The target is transcription factor MafK from Aphidomorpha, possibly a single domain of it.

Target sequence: MNMSPLKREYLPPPLSPSPVLDISDDELVTISVRDLNRQLKMRGLTRDQIVRMKQRRRTLKNRGYAASCRIKRIEQKDELETEKSQEYQELDDLQHSNNMIRSEVENTVRQYEMLKRFAATNKQYG

Starting binder sequence: MMSEKELREEFERLLRIFGEYFDRLMAVKERLEKNKSGSGKKKEVMRQNLENIDYIARIIREKKSFMKSYFA

Predicted starting complex, target first:
Amino acid sequence: MNMSPLKREYLPPPLSPSPVLDISDDELVTISVRDLNRQLKMRGLTRDQIVRMKQRRRTLKNRGYAASCRIKRIEQKDELETEKSQEYQELDDLQHSNNMIRSEVENTVRQYEMLKRFAATNKQYG
Amino acid sequence: MMSEKELREEFERLLRIFGEYFDRLMAVKERLEKNKSGSGKKKEVMRQNLENIDYIARIIREKKSFMKSYFA
């Protein structure tokens, strides 16, 4: 987000790079405390690294990072789901049309078979 | 028992109906073939629908052919 030149830019200060490459800041902030402890333990982080990652999470949350990340994630998911939904809706419409036509054809085939029987009977007696 | 005239009229009706279904079916096929975007599951559903269309089209052609021979 660009701010006007009359305001102090980049408040608060930029964050240093994440000390752990395996977990993004988005992931770090959105995970529940219970899942965070489990994931950090599973990744084999040292006790010092775990403390630093928990401190980083608190700093990001204090700056509103979690709300911004959730908004971004919702917006990206909605865009992808909208495009995917439009493609699947067209396919569903075509599949529905196909199934309706099949049902109508099957019904008409039953009428045809009955008529075919009448035709055979007429030739037999006519 | 139907009269010969009534029987002919009913066969002609079914021919028109099958013709309408065939035209609708080909329109669906054309739209399916134009739908280029696809992942694995979408491609499989498209394939199944195209196979179903071909099956139904074959049935229509067979019944139309029989009915046309009846009028000859």

All structures and binding outcomes described here are computed predictions, not measurements.

## Trial 1: Tyr70Met

Taken on its own, Tyr70Met appears to leave predicted binding about unchanged. Tyr70, near the end of the binder's second helix, rests against target Ala119, whereas the flexible methionine finds no lasting partner. This peripheral contact seems to contribute little, and the starting sequence remains the working design.

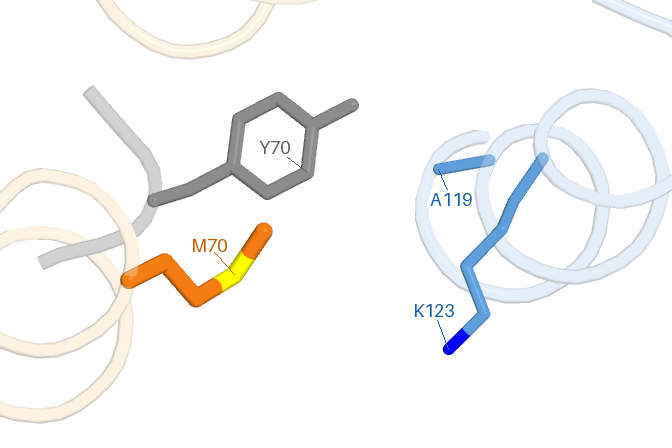
Tyr70Met beside target Ala119 and Lys123, with the old side chain in gray, the new one in orange and target residues in blue. In every panel, a dashed line is a polar contact in that particular model; the text counts only contacts that most of the models share.

## Trial 2: Leu7Asn + Arg31Tyr + Asn49Gln

The predicted verdict on Leu7Asn + Arg31Tyr + Asn49Gln is much weaker binding. In the binder's first helix, Leu7 touches target Leu115 and Ala119, and Arg31 lies against target Leu94. In the second, Asn49 hydrogen-bonds to target Asn98. The variant cannot be placed reliably on the target, so its contacts are unknown. A polar amide in a greasy patch, a bulky ring or a lengthened hydrogen-bonding side chain could each be responsible. All are discarded.

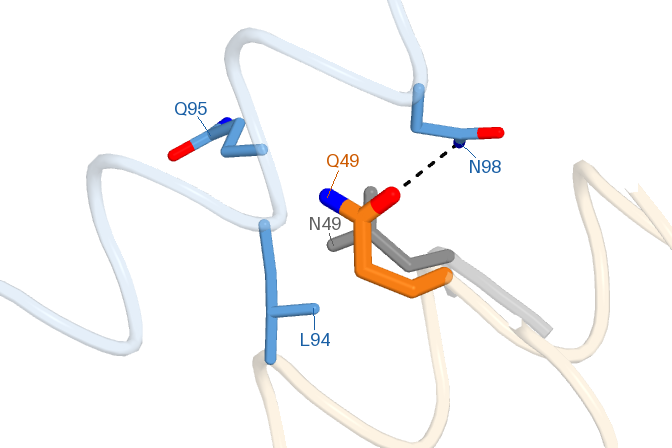
Asn49Gln with target Leu94, Gln95 and Asn98.

## Trial 3: Met67Ile

With Met67Ile, the predicted affinity rises. Both side chains, late in the second helix, lean on target Tyr112, so the contacts alone do not explain the gain. Isoleucine is branched and less flexible, and may give up less freedom on meeting the ring. Ile67 enters the working design.

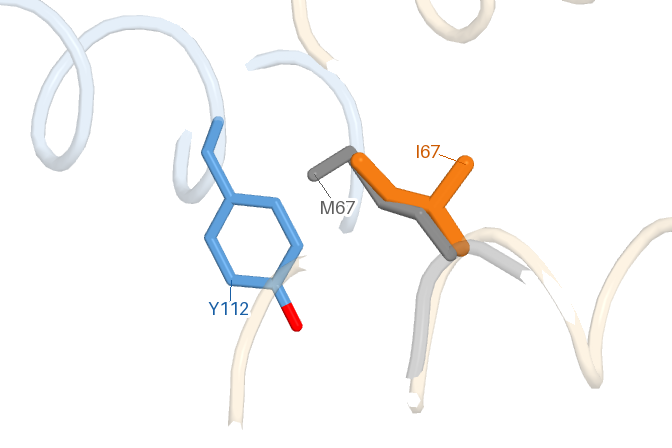
Met67Ile with target Tyr112.

## Trial 4: Gly38Leu

The computed effect of Gly38Leu on binding is neutral. Gly38, in the loop between the binder's helices, has no stable partner, while leucine reaches target Tyr88 and Leu91. However, binder Lys42 loses its salt bridge to target Glu87, and binder Tyr55 leaves target Arg102. Gains and losses may cancel, and glycine stays.

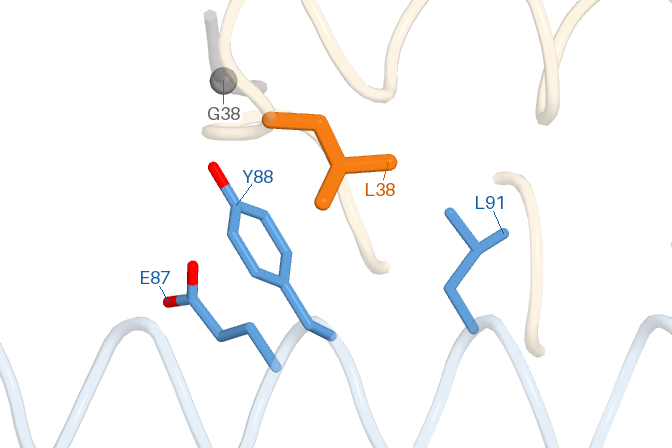
Gly38Leu with target Glu87, Tyr88 and Leu91.

## Trial 5: Asn52Leu

Consider Asn52Leu, which makes little difference to predicted binding. Asn52, in the second helix, hydrogen-bonds to target Asn98 and Arg102, and leucine meets the same residues through nonpolar contact. Elsewhere, binder Tyr21 gains contact with target Thr108, and binder Tyr55 loses target Arg102. The hydrogen bonds seem replaceable, but the substitution is not kept.

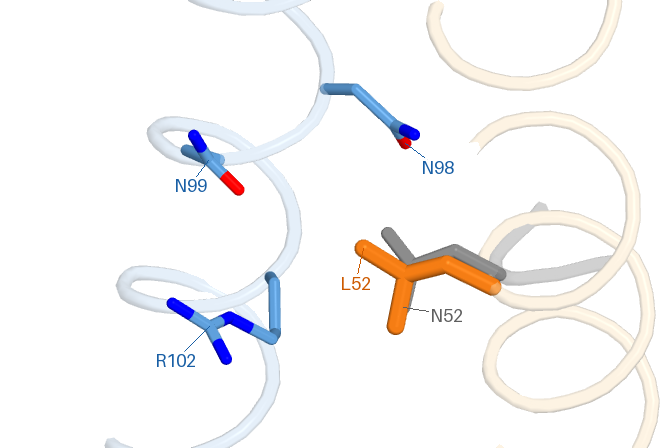
Asn52Leu with target Asn98, Asn99 and Arg102.

## Trial 6: Leu7Ile

Following Leu7Ile, predicted affinity is maintained relative to the working design. The binder's isoleucine preserves contact with target Leu115 and Ala119, and exchanges Phe118 for Asn122. This patch apparently accepts either shape of aliphatic side chain. Leu7 is retained.

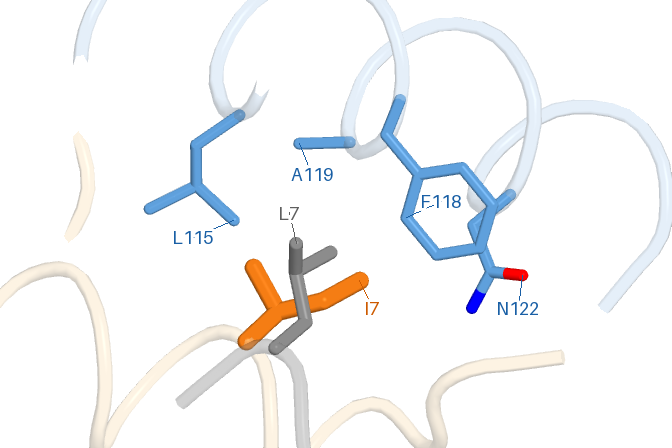
Leu7Ile with target Leu115, Phe118, Ala119 and Asn122.

## Trial 7: Ile53Thr

By itself, Ile53Thr appears binding-neutral in the prediction. Ile53, in the second helix, presses against target Asn98. Threonine keeps the branched shape and forms a hydrogen bond to that residue, while binder Lys63 gains contact with target Val109. The new bond may only repay the lost packing, and the working design is unchanged.

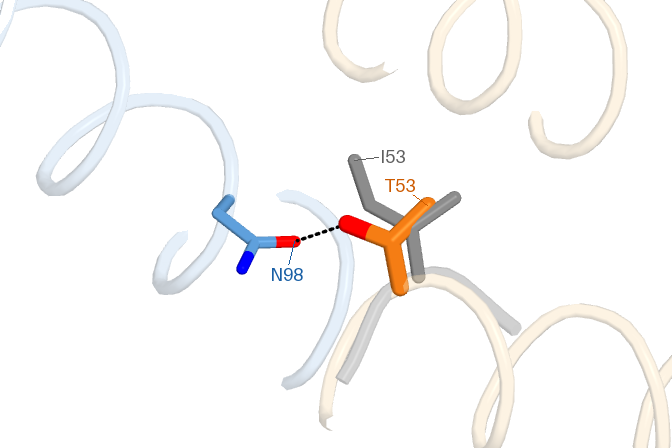
Ile53Thr with target Asn98.

## Trial 8: Tyr21Gln

For Tyr21Gln, the computed verdict is improved binding. Tyr21, midway along the first helix, lies against target Glu104 and Val105. Glutamine still touches Val105 and hydrogen-bonds to target Thr108 and the backbone of Glu104, although binder Tyr55 loses contact with target Arg102. A slimmer side chain with a polar tip plausibly suits this partly polar surface better than a large ring. Gln21 is carried forward.

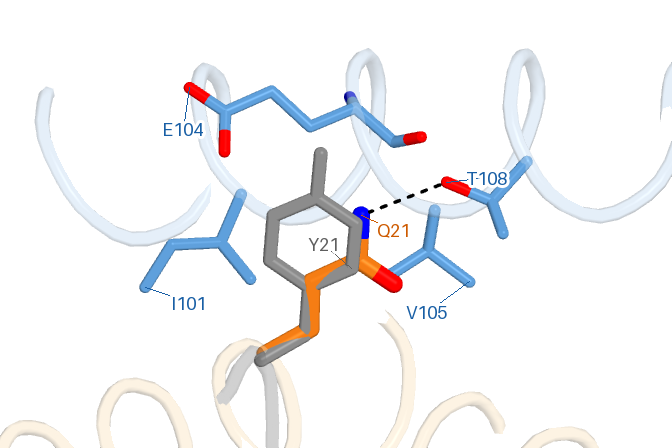
Tyr21Gln with target Ile101, Glu104, Val105 and Thr108.

## Trial 9: Gly38Leu

With Gly38Leu, now alongside Gln21, predicted affinity stays about where it was. Leucine gives this otherwise unengaged loop position a contact with target Tyr88, but no longer reaches Leu91. That added surface seems insufficient alone, and the working design keeps glycine.

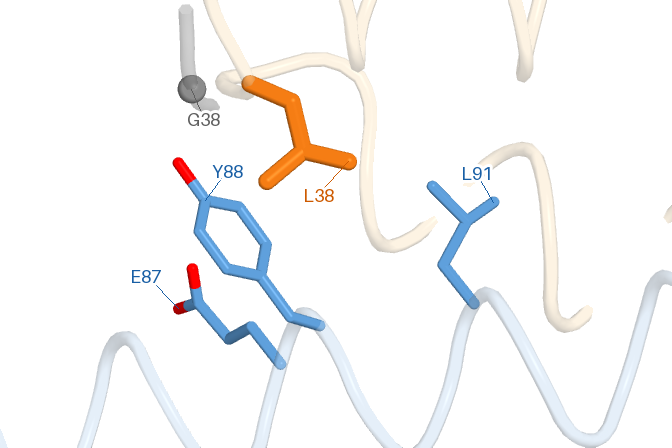
Gly38Leu with target Glu87, Tyr88 and Leu91.

## Trial 10: Asn35Leu + Gly38Leu + Asn52Leu

The effect of Asn35Leu + Gly38Leu + Asn52Leu on predicted binding is positive. In the binder's loop, Asn35 hydrogen-bonds to target Glu90, whereas Leu35 lies across Glu87, Glu90 and Leu91. Leu38 adds contact with target Glu87 and Tyr88. Leu52 settles against target Arg102, which Asn52 only grazes in the working design. The backbones of binder Lys36 and Ser37 now hydrogen-bond to target Glu87, which loses its salt bridge with binder Lys42.

Glutamate and arginine have hydrocarbon stems, so leucine can suit them despite their charges. The loop may be seating itself more closely. Although Gly38Leu and Asn52Leu are each neutral in earlier trials, Asn35Leu is not tested alone, and the gain belongs to the combination. All three join the working design.

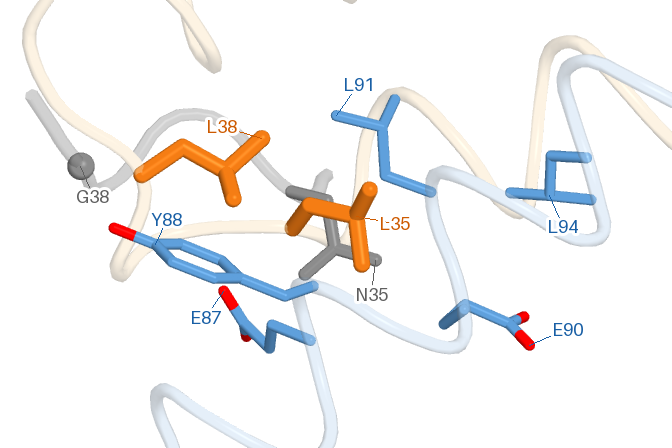
Asn35Leu and Gly38Leu with target Glu87, Tyr88, Glu90, Leu91 and Leu94.

## Trial 11: Glu10Gln + Leu14Ile + Tyr70Phe

Next comes Glu10Gln + Leu14Ile + Tyr70Phe, which leaves modelled binding much the same. Binder position 10 touches target Leu115 with or without its charge, and position 70 meets target Ala119 with or without its hydroxyl. In the first helix, Ile14 keeps target Gln111 but trades Tyr112 for Thr108 and Leu115. These conservative substitutions seem tolerated together, and none is adopted.

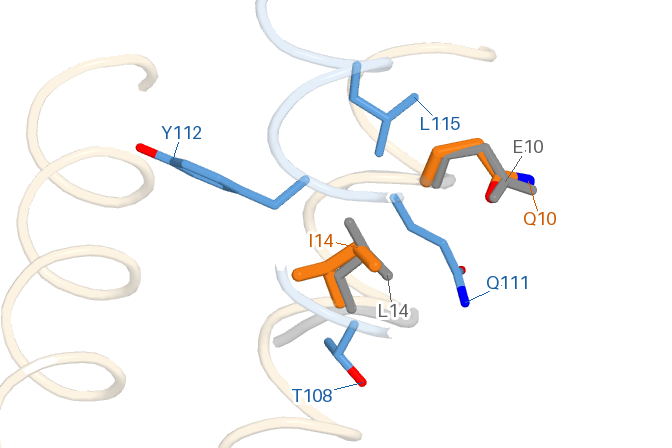
Leu14Ile and Glu10Gln with target Thr108, Gln111, Tyr112 and Leu115.

## Trial 12: Arg13Tyr + Leu38Ile + Ile56Phe

After Arg13Tyr + Leu38Ile + Ile56Phe, computed affinity remains comparable to that of the working design. Binder Tyr13 forfeits the arginine's hydrogen bond to target Gln111. Ile38 adds target Leu91 to the loop position's partners, and Phe56, in the second helix, extends beyond target Arg102 and Val105 to Glu106. Binder Met46 takes over from Val45 against target Leu91. Added packing may offset the lost bond, and the set is not kept.

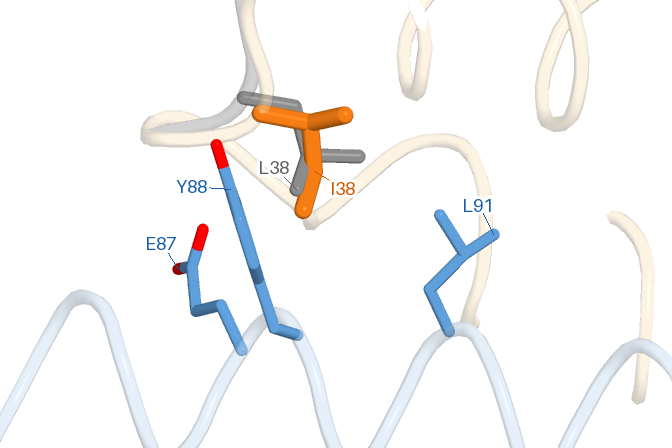
Leu38Ile with target Glu87, Tyr88 and Leu91.

## Trial 13: Gln21Leu + Leu52Gln + Phe66Tyr

Taken together, Gln21Leu + Leu52Gln + Phe66Tyr appear neutral for predicted binding. Binder Leu21 touches target Glu104 and Val105 without the glutamine's hydrogen bonds. Gln52 makes the opposite exchange, giving up packing against target Arg102 for a hydrogen bond to Asn98. Tyr66, like phenylalanine, meets target Tyr112 and Lys116. Binder Phe11 also reaches Lys116, while binder Asn49 loses a backbone hydrogen bond with target Asn98.

Unless the other substitutions compensate, the tolerance of Leu21 suggests that being smaller than tyrosine matters here, perhaps as much as hydrogen bonding. The working design stands.

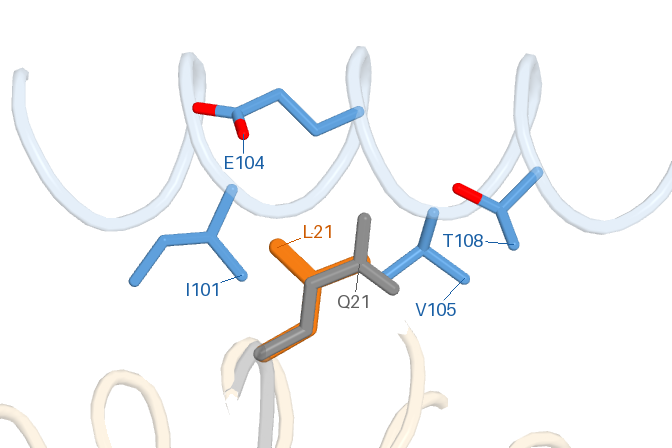
Gln21Leu with target Ile101, Glu104, Val105 and Thr108.

## Trial 14: Ile56Trp

The predicted verdict on Ile56Trp is steady binding. Tryptophan keeps the isoleucine's contacts with target Arg102 and Val105 and reaches Glu106, but binder Leu52 parts from Arg102. There seems to be room for a large ring, with no net reward for it. Ile56 remains.

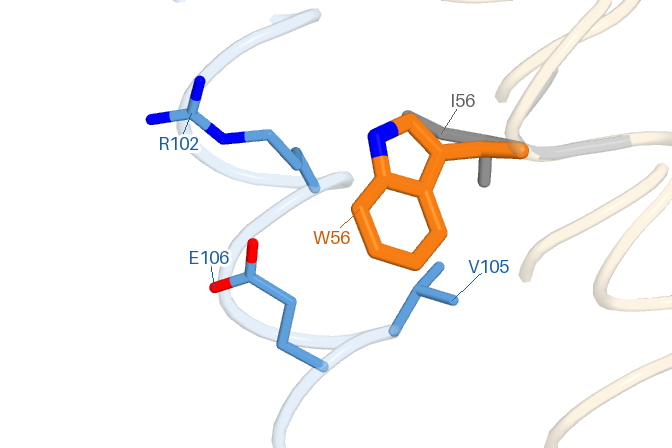
Ile56Trp with target Arg102, Val105 and Glu106.

## Trial 15: Phe11Leu + Leu25Ala + Leu35Asn

With Phe11Leu + Leu25Ala + Leu35Asn, predicted affinity falls sharply. In the first helix, Phe11 lies against target Tyr112 and Leu115, and Leu25 against target Ile101. Their smaller replacements merely brush Tyr112 and Leu94, respectively. Asn35 holds none of the leucine's contacts with target Glu87, Glu90 and Leu91.

The binder shifts on the target. Its Leu52 gains contact with target Asn98, but its Met2 loses target Phe118 and Asn122, and its Glu10 loses target Leu115. Removing hydrophobic bulk at widely spaced points probably loosens the whole interface, although the shares cannot be separated. The variant is discarded.

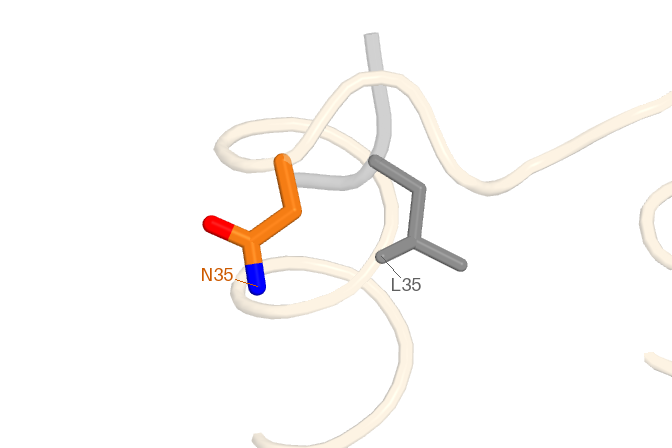
Leu35Asn, with the old binder laid onto the new pose and no target residue close enough to be drawn.

## Trial 16: Ile60Leu

The expected effect of Ile60Leu on binding is neutral. Either side chain in the second helix meets target Val105, although binder Met2, far away, loses contact with target Phe118. Hydrophobic character seems to matter more than branching here, and Ile60 is retained.

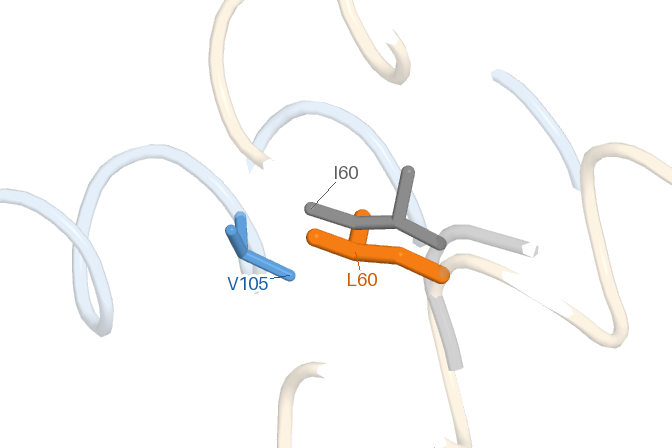
Ile60Leu with target Val105.

## The final design

The best design carries Tyr21Gln + Asn35Leu + Gly38Leu + Asn52Leu + Met67Ile. It is predicted to bind far better than the starting binder, with a confidently modelled interface.

Final binder sequence: MMSEKELREEFERLLRIFGEQFDRLMAVKERLEKLKSLSGKKKEVMRQNLELIDYIARIIREKKSFIKSYFA

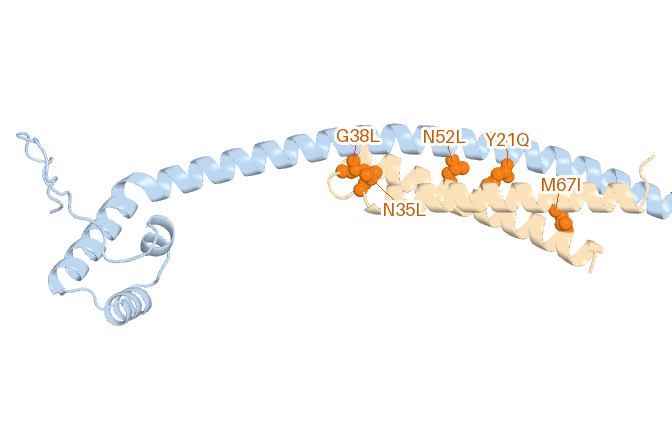
The final complex, with the target in pale blue, the binder in pale orange and the side chains that differ from the start as orange spheres.

The predictions favor a binder that covers the target helix from Glu87 to Asn122 with a long hydrophobic stripe. Binder Leu7, Phe11, Leu14, Phe18, Phe66 and Ile67 gather around target Tyr112 and Leu115, with isoleucine preferred to methionine at 67. Binder Leu25, Ile56 and Ile60 cover target Ile101 and Val105. At the other end, loop leucines at 35 and 38 lie over target Glu87, Tyr88 and Leu91, and are favored in combination with Leu52.

Polar contacts accompany this stripe. Binder Asn49 hydrogen-bonds to target Asn98, while binder Arg24, Arg31 and Lys63 pair with target Glu104, Glu90 and Glu113, respectively. Position 21 favors glutamine over tyrosine, and leucine may also serve. Positions 52, 53 and 70 accept varied chemistry, and extra bulk at 56 brings no predicted gain.

The predictions argue against stripping hydrophobic bulk from positions 11, 25 and 35 together, and against combining a polar residue at 7 with tyrosine at 31 and glutamine at 49.